# Designing a minibinder against a DUF4326 domain

The binder covers a surface made mostly of loops, with basic side chains, several glycines and a tryptophan, on a DUF4326 domain-containing protein from Halobacteriales. Every structure and outcome here is a computed prediction, and none comes from an experiment.

Target sequence: MTEKQTTLTGEIQTRLVNQRNTDAYDVDIGRADGGTSHMMNTEIGEPGWLGNPYPVSDYSREESIANYREDFLARVDQDEAFREAVEDLRGRTLACWCKPKPCHGDVILEYLRE

Starting binder, 65 residues: SEEELRQAMIDFIFDYIAEDEDAKDLPEIKLLKKGNLSFEELRKIYLKFREKYKEREARRRRRRQ

Predicted structure:
């Protein structure tokens, strides 16, 4: 079990890593079930619950991220359970397959820095 | 060198996955992360991903037209 991370100044720091490089992470933010399970169709906490519904294979990277941002922020605003689950990600290590390229994980980190 | 070629093949595969994360679920990816594949084993996986890349680029080209 990984503890929440803090900076040297005591600030809580959420991290985003590429699973290519490590198995040491707390939350997988990718799609699940061969790409069929994602943020818009998956129960909170189940595999795929933070996954991007807009794969870069079907959209430009910019369009994919922009669409995710719209849906993610709308859901955070409208769904208290989802918002609480997302807030609980603070200080955890999130895992993707895309970094250092931009991805939907950047949207989550941006939200949590606020 | 052989080491340089290995790294280039590995980078190609993971660059492909960065553009299509659903490929992460293929069993070959666990083997790649372990880092103990022979050159020929790695080359077989690389060639499979090279074919996936060609198919994806063909689909993208059709969509733009």
């Amino acid at each position: 079990m990984t503890e929440k991370q803090t900076t040297l100044t005591g600030e809580i720091q959420t991290r985003l890593v590429n699973q290519r490089n490590t198995d040491a992470y707390d939350v997988d933010i990718g799609r699940a079930d061969g790409g069929t399970s994602h943020m818009m169709n998956t129960e909170i906490g189940e595999p795929g619950w933070l996954g991007n519904p807009y794969p870069v294979s079907d959209y430009s990277r910019e369009e994919s991220i922009a669409n995710y941002r719209e849906d993610f922020l709308a859901r955070v605003d409208q769904d208290e359970a989802f918002r609480e689950a997302v807030e609980d990600l603070r200080g955890r290590t999130l895992a993707c397959w895309c970094k250092p390229k931009p991805c939907h994980g950047d949207v989550i980190l941006e939200y949590l820095r606020e | 060198s052989e080491e340089e070629l290995r790294q280039a093949m590995i980078d190609f595969i993971f660059d492909y996955i960065a553009e299509d994360e659903d490929a992460k679920d293929l069993p070959e990816i666990k083997l790649l992360k372990k880092g103990n594949l022979s050159f020929e084993e790695l080359r077989k996986i690389y060639l499979k991903f090279r074919e996936k890349y060609k198919e994806r680029e063909a689909r993208r080209r059709r969509r733009r037209q």

Substitutions are always in the binder. Each variant is made from, and compared with, the parent sequence, meaning the best design so far.

## 1. What happens with D20->G, E21->L and K24->R?

This variant is predicted to bind more weakly. In the parent, D20 rests against target S57, E21 and K24 hydrogen-bond to the backbone of target R31, and K24 also lies against target W97. The variant cannot be placed reliably, but leucine's side chain could not replace glutamate's hydrogen bond.

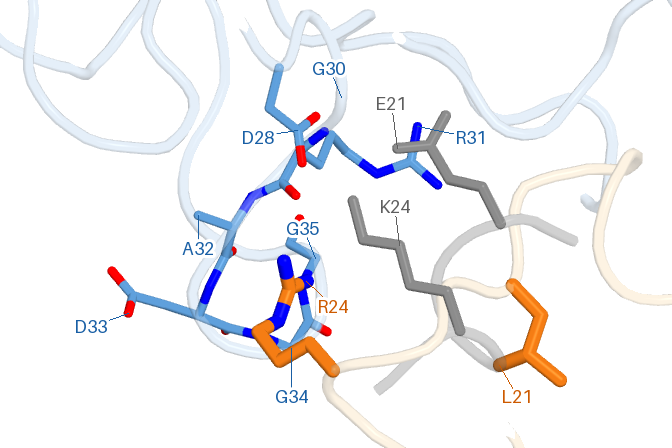
K24->R and E21->L, laid onto the earlier pose near target R31, with old side chains gray, new ones orange and target residues blue. These views use one predicted model apiece and draw its polar contacts as dashes; the text counts only contacts that most of the models share.

## 2. How do D11->A, A18->N and R60->Q fare?

The modelled interface deteriorates. Alanine cannot keep D11's salt bridge to target R20. Also changed are A18, which meets target R61 and K101, and R60, which bonds to the backbone of target V56. With the new pose uncertain, no single cause stands out.

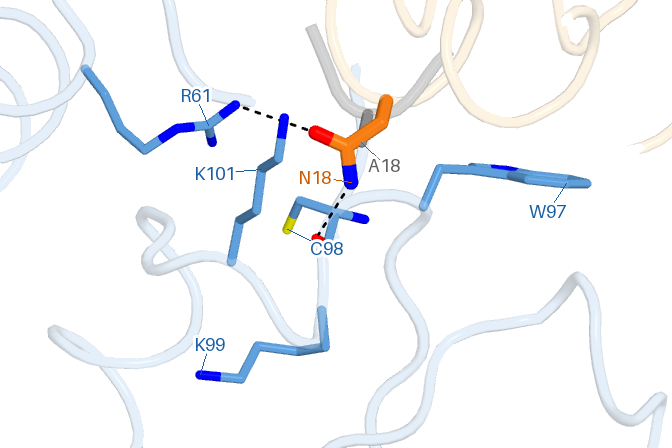
A18->N near target R61, C98 and K101.

## 3. What about E19->D with R60->Y?

Predicted binding is essentially unchanged. The shorter D19 keeps salt bridges to target R61 and K101, exchanging a backbone bond with target S57 for packing on V56. Y60 still bonds to that valine's backbone and adds contacts with S57. Gains and losses may cancel, and the parent stays.

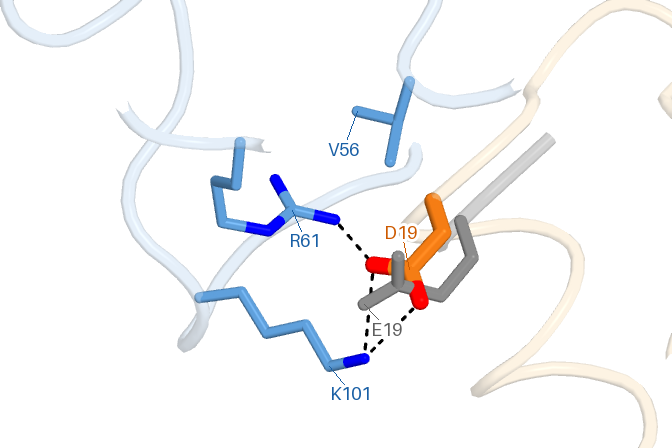
E19->D with target V56, R61 and K101.

## 4. Where do D20->S and I29->D lead?

The pair is computed to be strongly unfavorable, and no dependable pose emerges. D20 lay against target S57, and I29 against target W97. Putting a charge where a hydrophobic side chain met the tryptophan is a plausible cause, though the serine may contribute.

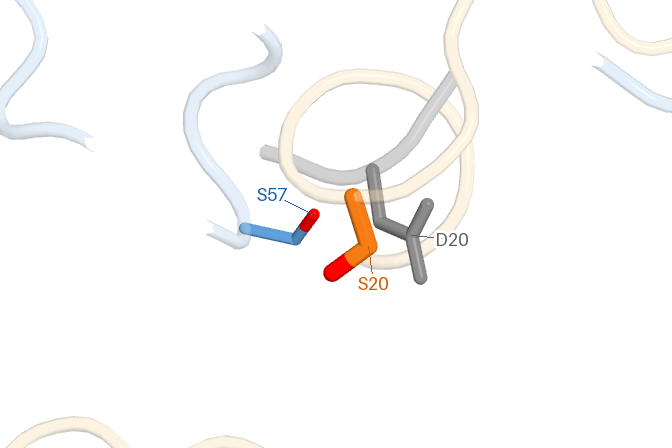
D20->S beside target S57.

## 5. What comes of D25->Y and K33->M?

Weaker binding is predicted. D25 only grazed target G34, while K33 bonded to the backbones of target Q19 and T22 and paired with target D23. Methionine gives up those polar links and tyrosine adds bulk, but the pose is too uncertain to show which matters.

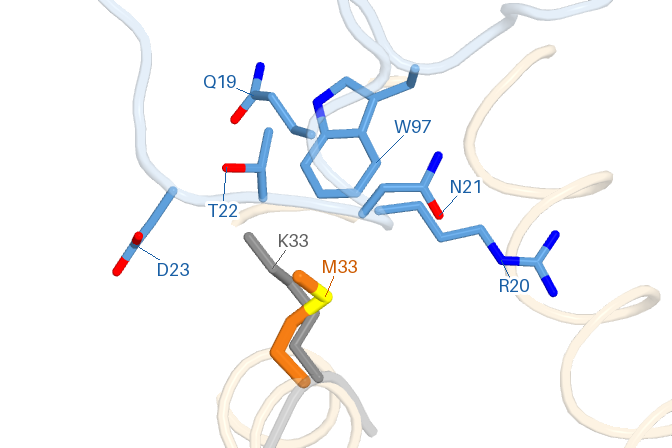
K33->M near target Q19, T22, D23 and W97.

## 6. And I29->L with R63->V?

The modelled interface deteriorates, with no trustworthy placement. Leucine reshapes the side chain that met target W97. Valine cannot reproduce R63's salt bridge to target D58 or its bond to the backbone of S57. Either could be responsible.

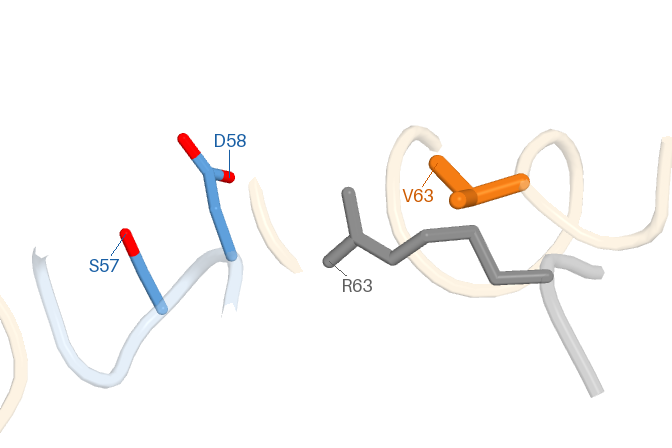
R63->V beside target S57 and D58.

## 7. What does I29->F do alongside K33->M?

This variant is predicted to bind more tightly and becomes the parent sequence. F29 keeps the contact with target W97, and M33 joins it there, abandoning lysine's polar partners. Binder E21, D22 and D25 gain packing on target G30, G35 and G34, respectively.

An aromatic ring and a flexible thioether both suit an indole, so the pair may enclose the tryptophan better. K33->M also appeared in the fifth variant, so its value may depend on its companions.

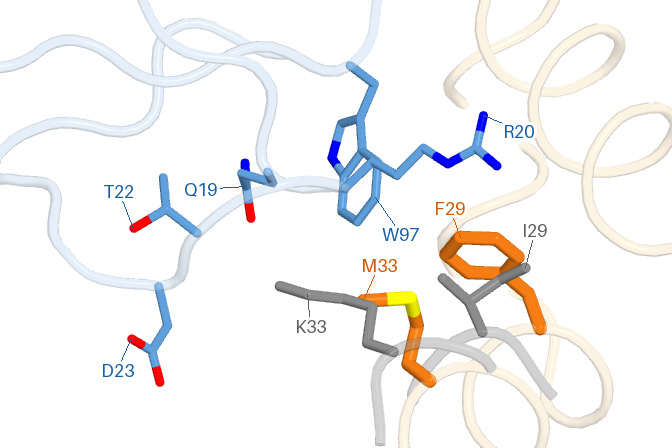
K33->M and I29->F near target W97, Q19, T22 and D23.

## 8. How do histidines fare, in A18->H and R63->H?

They are computed to be unfavorable. H18 trades a backbone bond to target R61 for bonds to the backbones of target C98 and K99, and packs against C98 and K101. H63 loses arginine's salt bridge with target D58, and binder E21 leaves target G30. The losses apparently outweigh the new contacts.

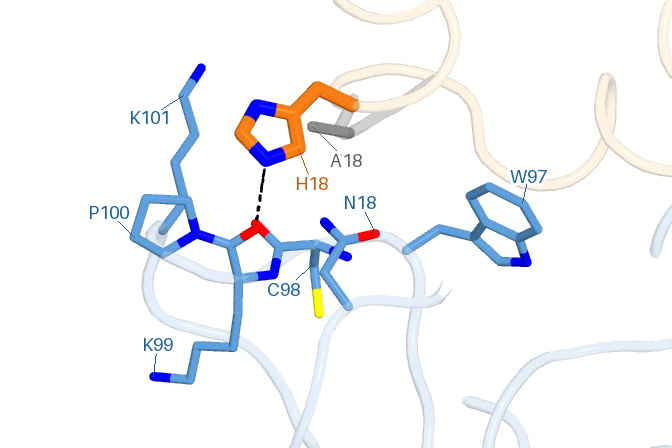
A18->H near target C98, K99 and K101.

## 9. What follows from L32->F and R59->K?

The modelled interface improves, and both substitutions are carried forward. Neither new side chain holds a steady target contact, and R59 had only brushed target S57 and D58. Elsewhere, binder D15 gains a salt bridge to target R20. The effect may be indirect; the contacts do not show how it arises.

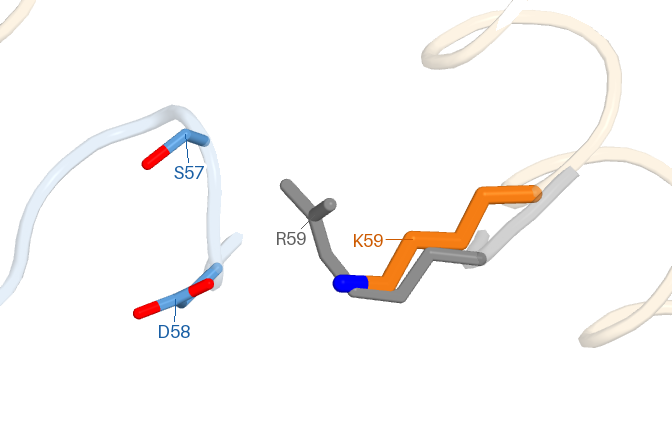
R59->K near target S57 and D58.

## 10. What about D11->Q, D22->E and K24->W?

Much weaker binding is predicted, and the pose is unresolved. Neutral glutamine cannot keep D11's salt bridge to target R20. Glutamate lengthens the acid that paired with target R31, while tryptophan replaces the slender lysine that reached both R31 and W97. Lost charge and crowding are both plausible causes.

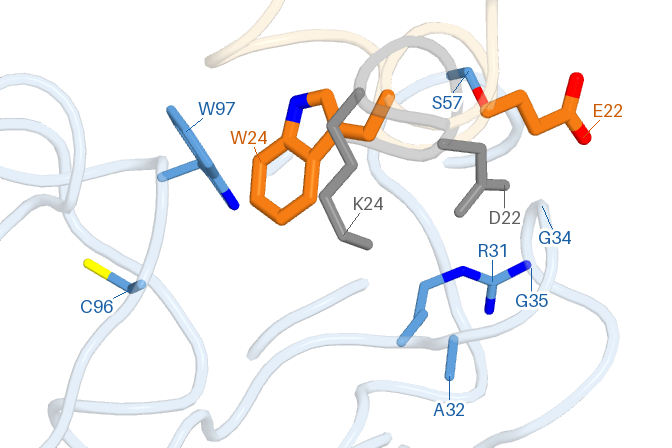
D22->E and K24->W, laid onto the earlier pose near target R31, G34 and W97.

## 11. Where do N36->G and R64->K leave the design?

Predicted binding stays about level. Neither position touches the target steadily before or after, which fits the lack of effect. The parent is kept.

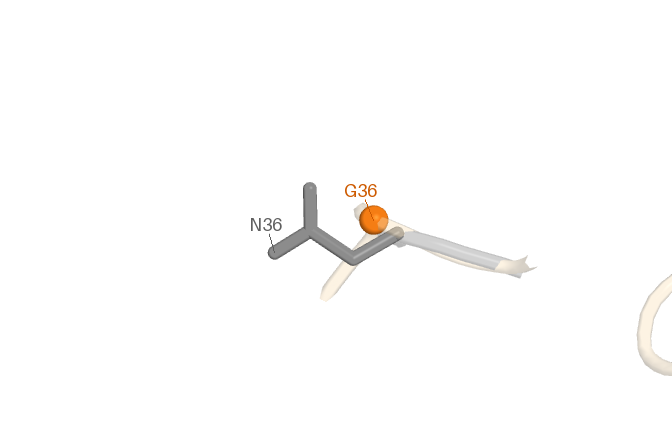
N36->G, with no target residue close enough to be drawn.

## 12. What happens with D20->E and M33->L?

This variant is predicted to bind more weakly. E20 turns a glancing contact with target S57 into a hydrogen bond, and L33 still meets target W97. However, binder E21 and D22 both stop packing against target R31, which may cost more than the new bond supplies.

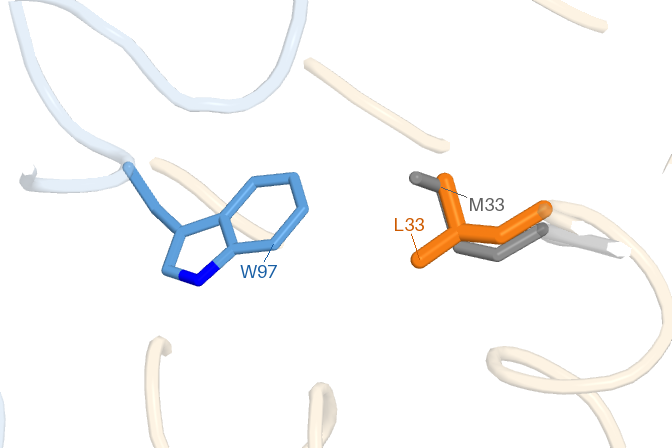
M33->L beside target W97.

## 13. How do E19->D, E21->D and D25->M fare?

The modelled interface deteriorates sharply. D19 keeps its salt bridges to target R61 and K101. D21 pairs with target R31 and touches W97, but loses the bond to R31's backbone and the packing on G30. M25 gives up a bond to the backbone of target G34. Meanwhile, binder D15 switches from target R20 to K101, and binder D22 stops packing on R31.

Since E19->D was tolerated in the third variant, the weakened hold on the glycine-rich loop is the likelier cause.

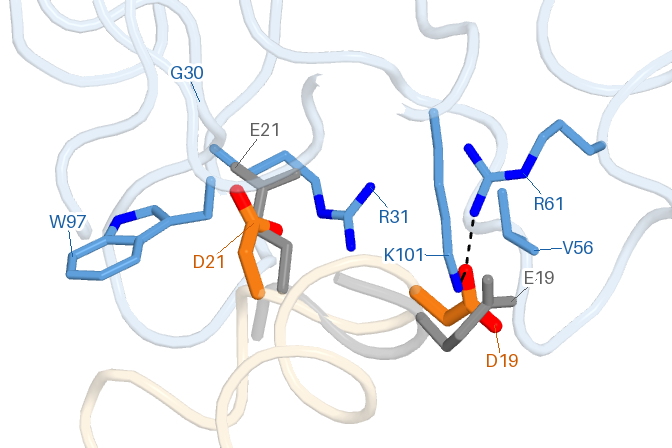
E19->D and E21->D near target G30, R31, R61 and K101.

## 14. What comes of D15->A, K24->A and F29->L?

The combination is computed to be highly unfavorable, and the binder finds no convincing position. The alanines remove D15's salt bridge to target R20 and K24's reach to target R31 and W97. Leucine also takes away the ring beside W97, so three anchoring points change at once.

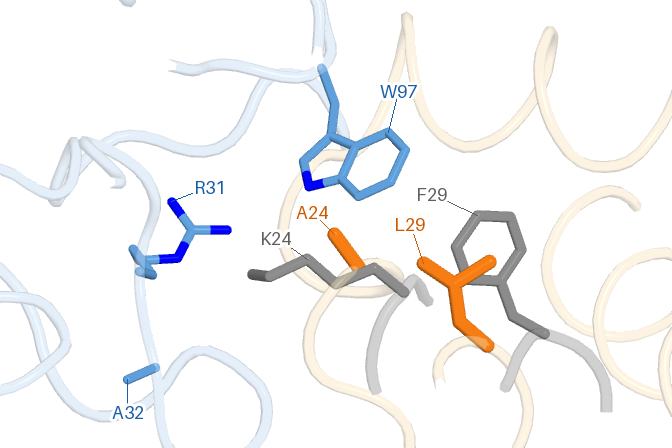
K24->A and F29->L near target R31, A32 and W97.

## 15. And A18->E, L31->K and Y53->K?

Tighter binding is predicted, and all three enter the parent sequence. A18 made only fleeting contacts, whereas E18 forms salt bridges with target R61 and K101 and packs against C98 and K101. Its neighbor E19 gives up the bridge to R61.

Positions 31 and 53 have no steady target contact before or after. An acid between two positive charges is therefore the natural explanation, although it is not tested alone.

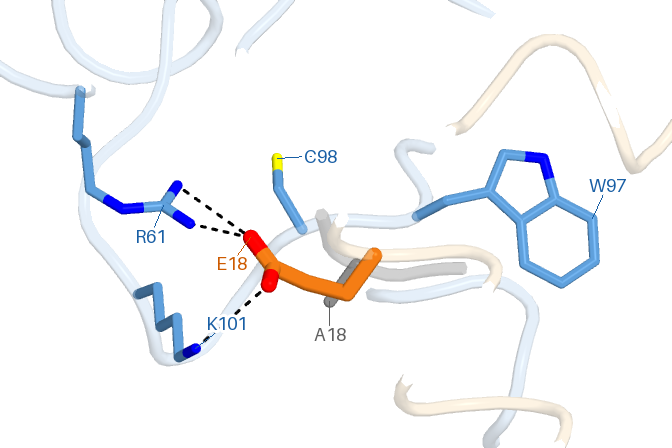
A18->E with target R61, W97, C98 and K101.

## 16. What do K24->R and R60->S bring?

The variant is predicted to bind far more weakly. R24 keeps lysine's contacts and adds a salt bridge to target D28, but the short S60 loses the bond to the backbone of target V56. Binder E18 lets go of target R61 and C98, and binder E21 of target G30. Either substitution might have shifted the fit.

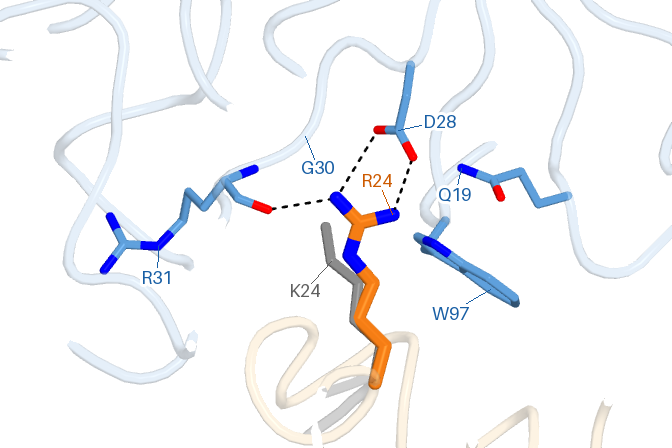
K24->R near target D28, R31 and W97.

## What does this target want from a binder?

The best design is the fifteenth variant, which carries A18->E, I29->F, L31->K, L32->F, K33->M, Y53->K and R59->K. It has a confidently modelled interface and is predicted to bind far more tightly than the start.

Final sequence: SEEELRQAMIDFIFDYIEEDEDAKDLPEFKKFMKGNLSFEELRKIYLKFREKKKEREAKRRRRRQ

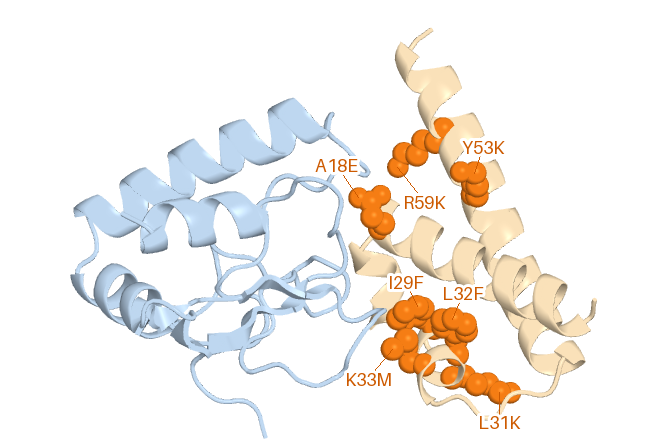
The final complex, with the target pale blue, the binder pale orange and side chains that differ from the start as orange spheres.

The predictions favor a hydrophobic cradle for target W97, built from binder F14, I17, F29 and M33, with K24 alongside. Around it, they favor acids facing the target's positive charges: D11 and D15 at R20, D22 at R31, and E18 between R61 and K101.

They also favor side chains that reach the target's loop backbones: binder E21 and K24 to R31, D25 to D33 and G34, and R60 to V56, where tyrosine also reaches. Binder E19 adds a backbone-to-backbone bond with target S57.

Substitutions came in groups, so the warnings are tentative. The predictions disfavor variants that neutralize binder D11 or D15, put a charge at 29, use leucine at 29 or 33, shorten E21 or R60, or replace K24 or D25. A new salt bridge or hydrogen bond is not expected to help if the existing hold on the loops slips.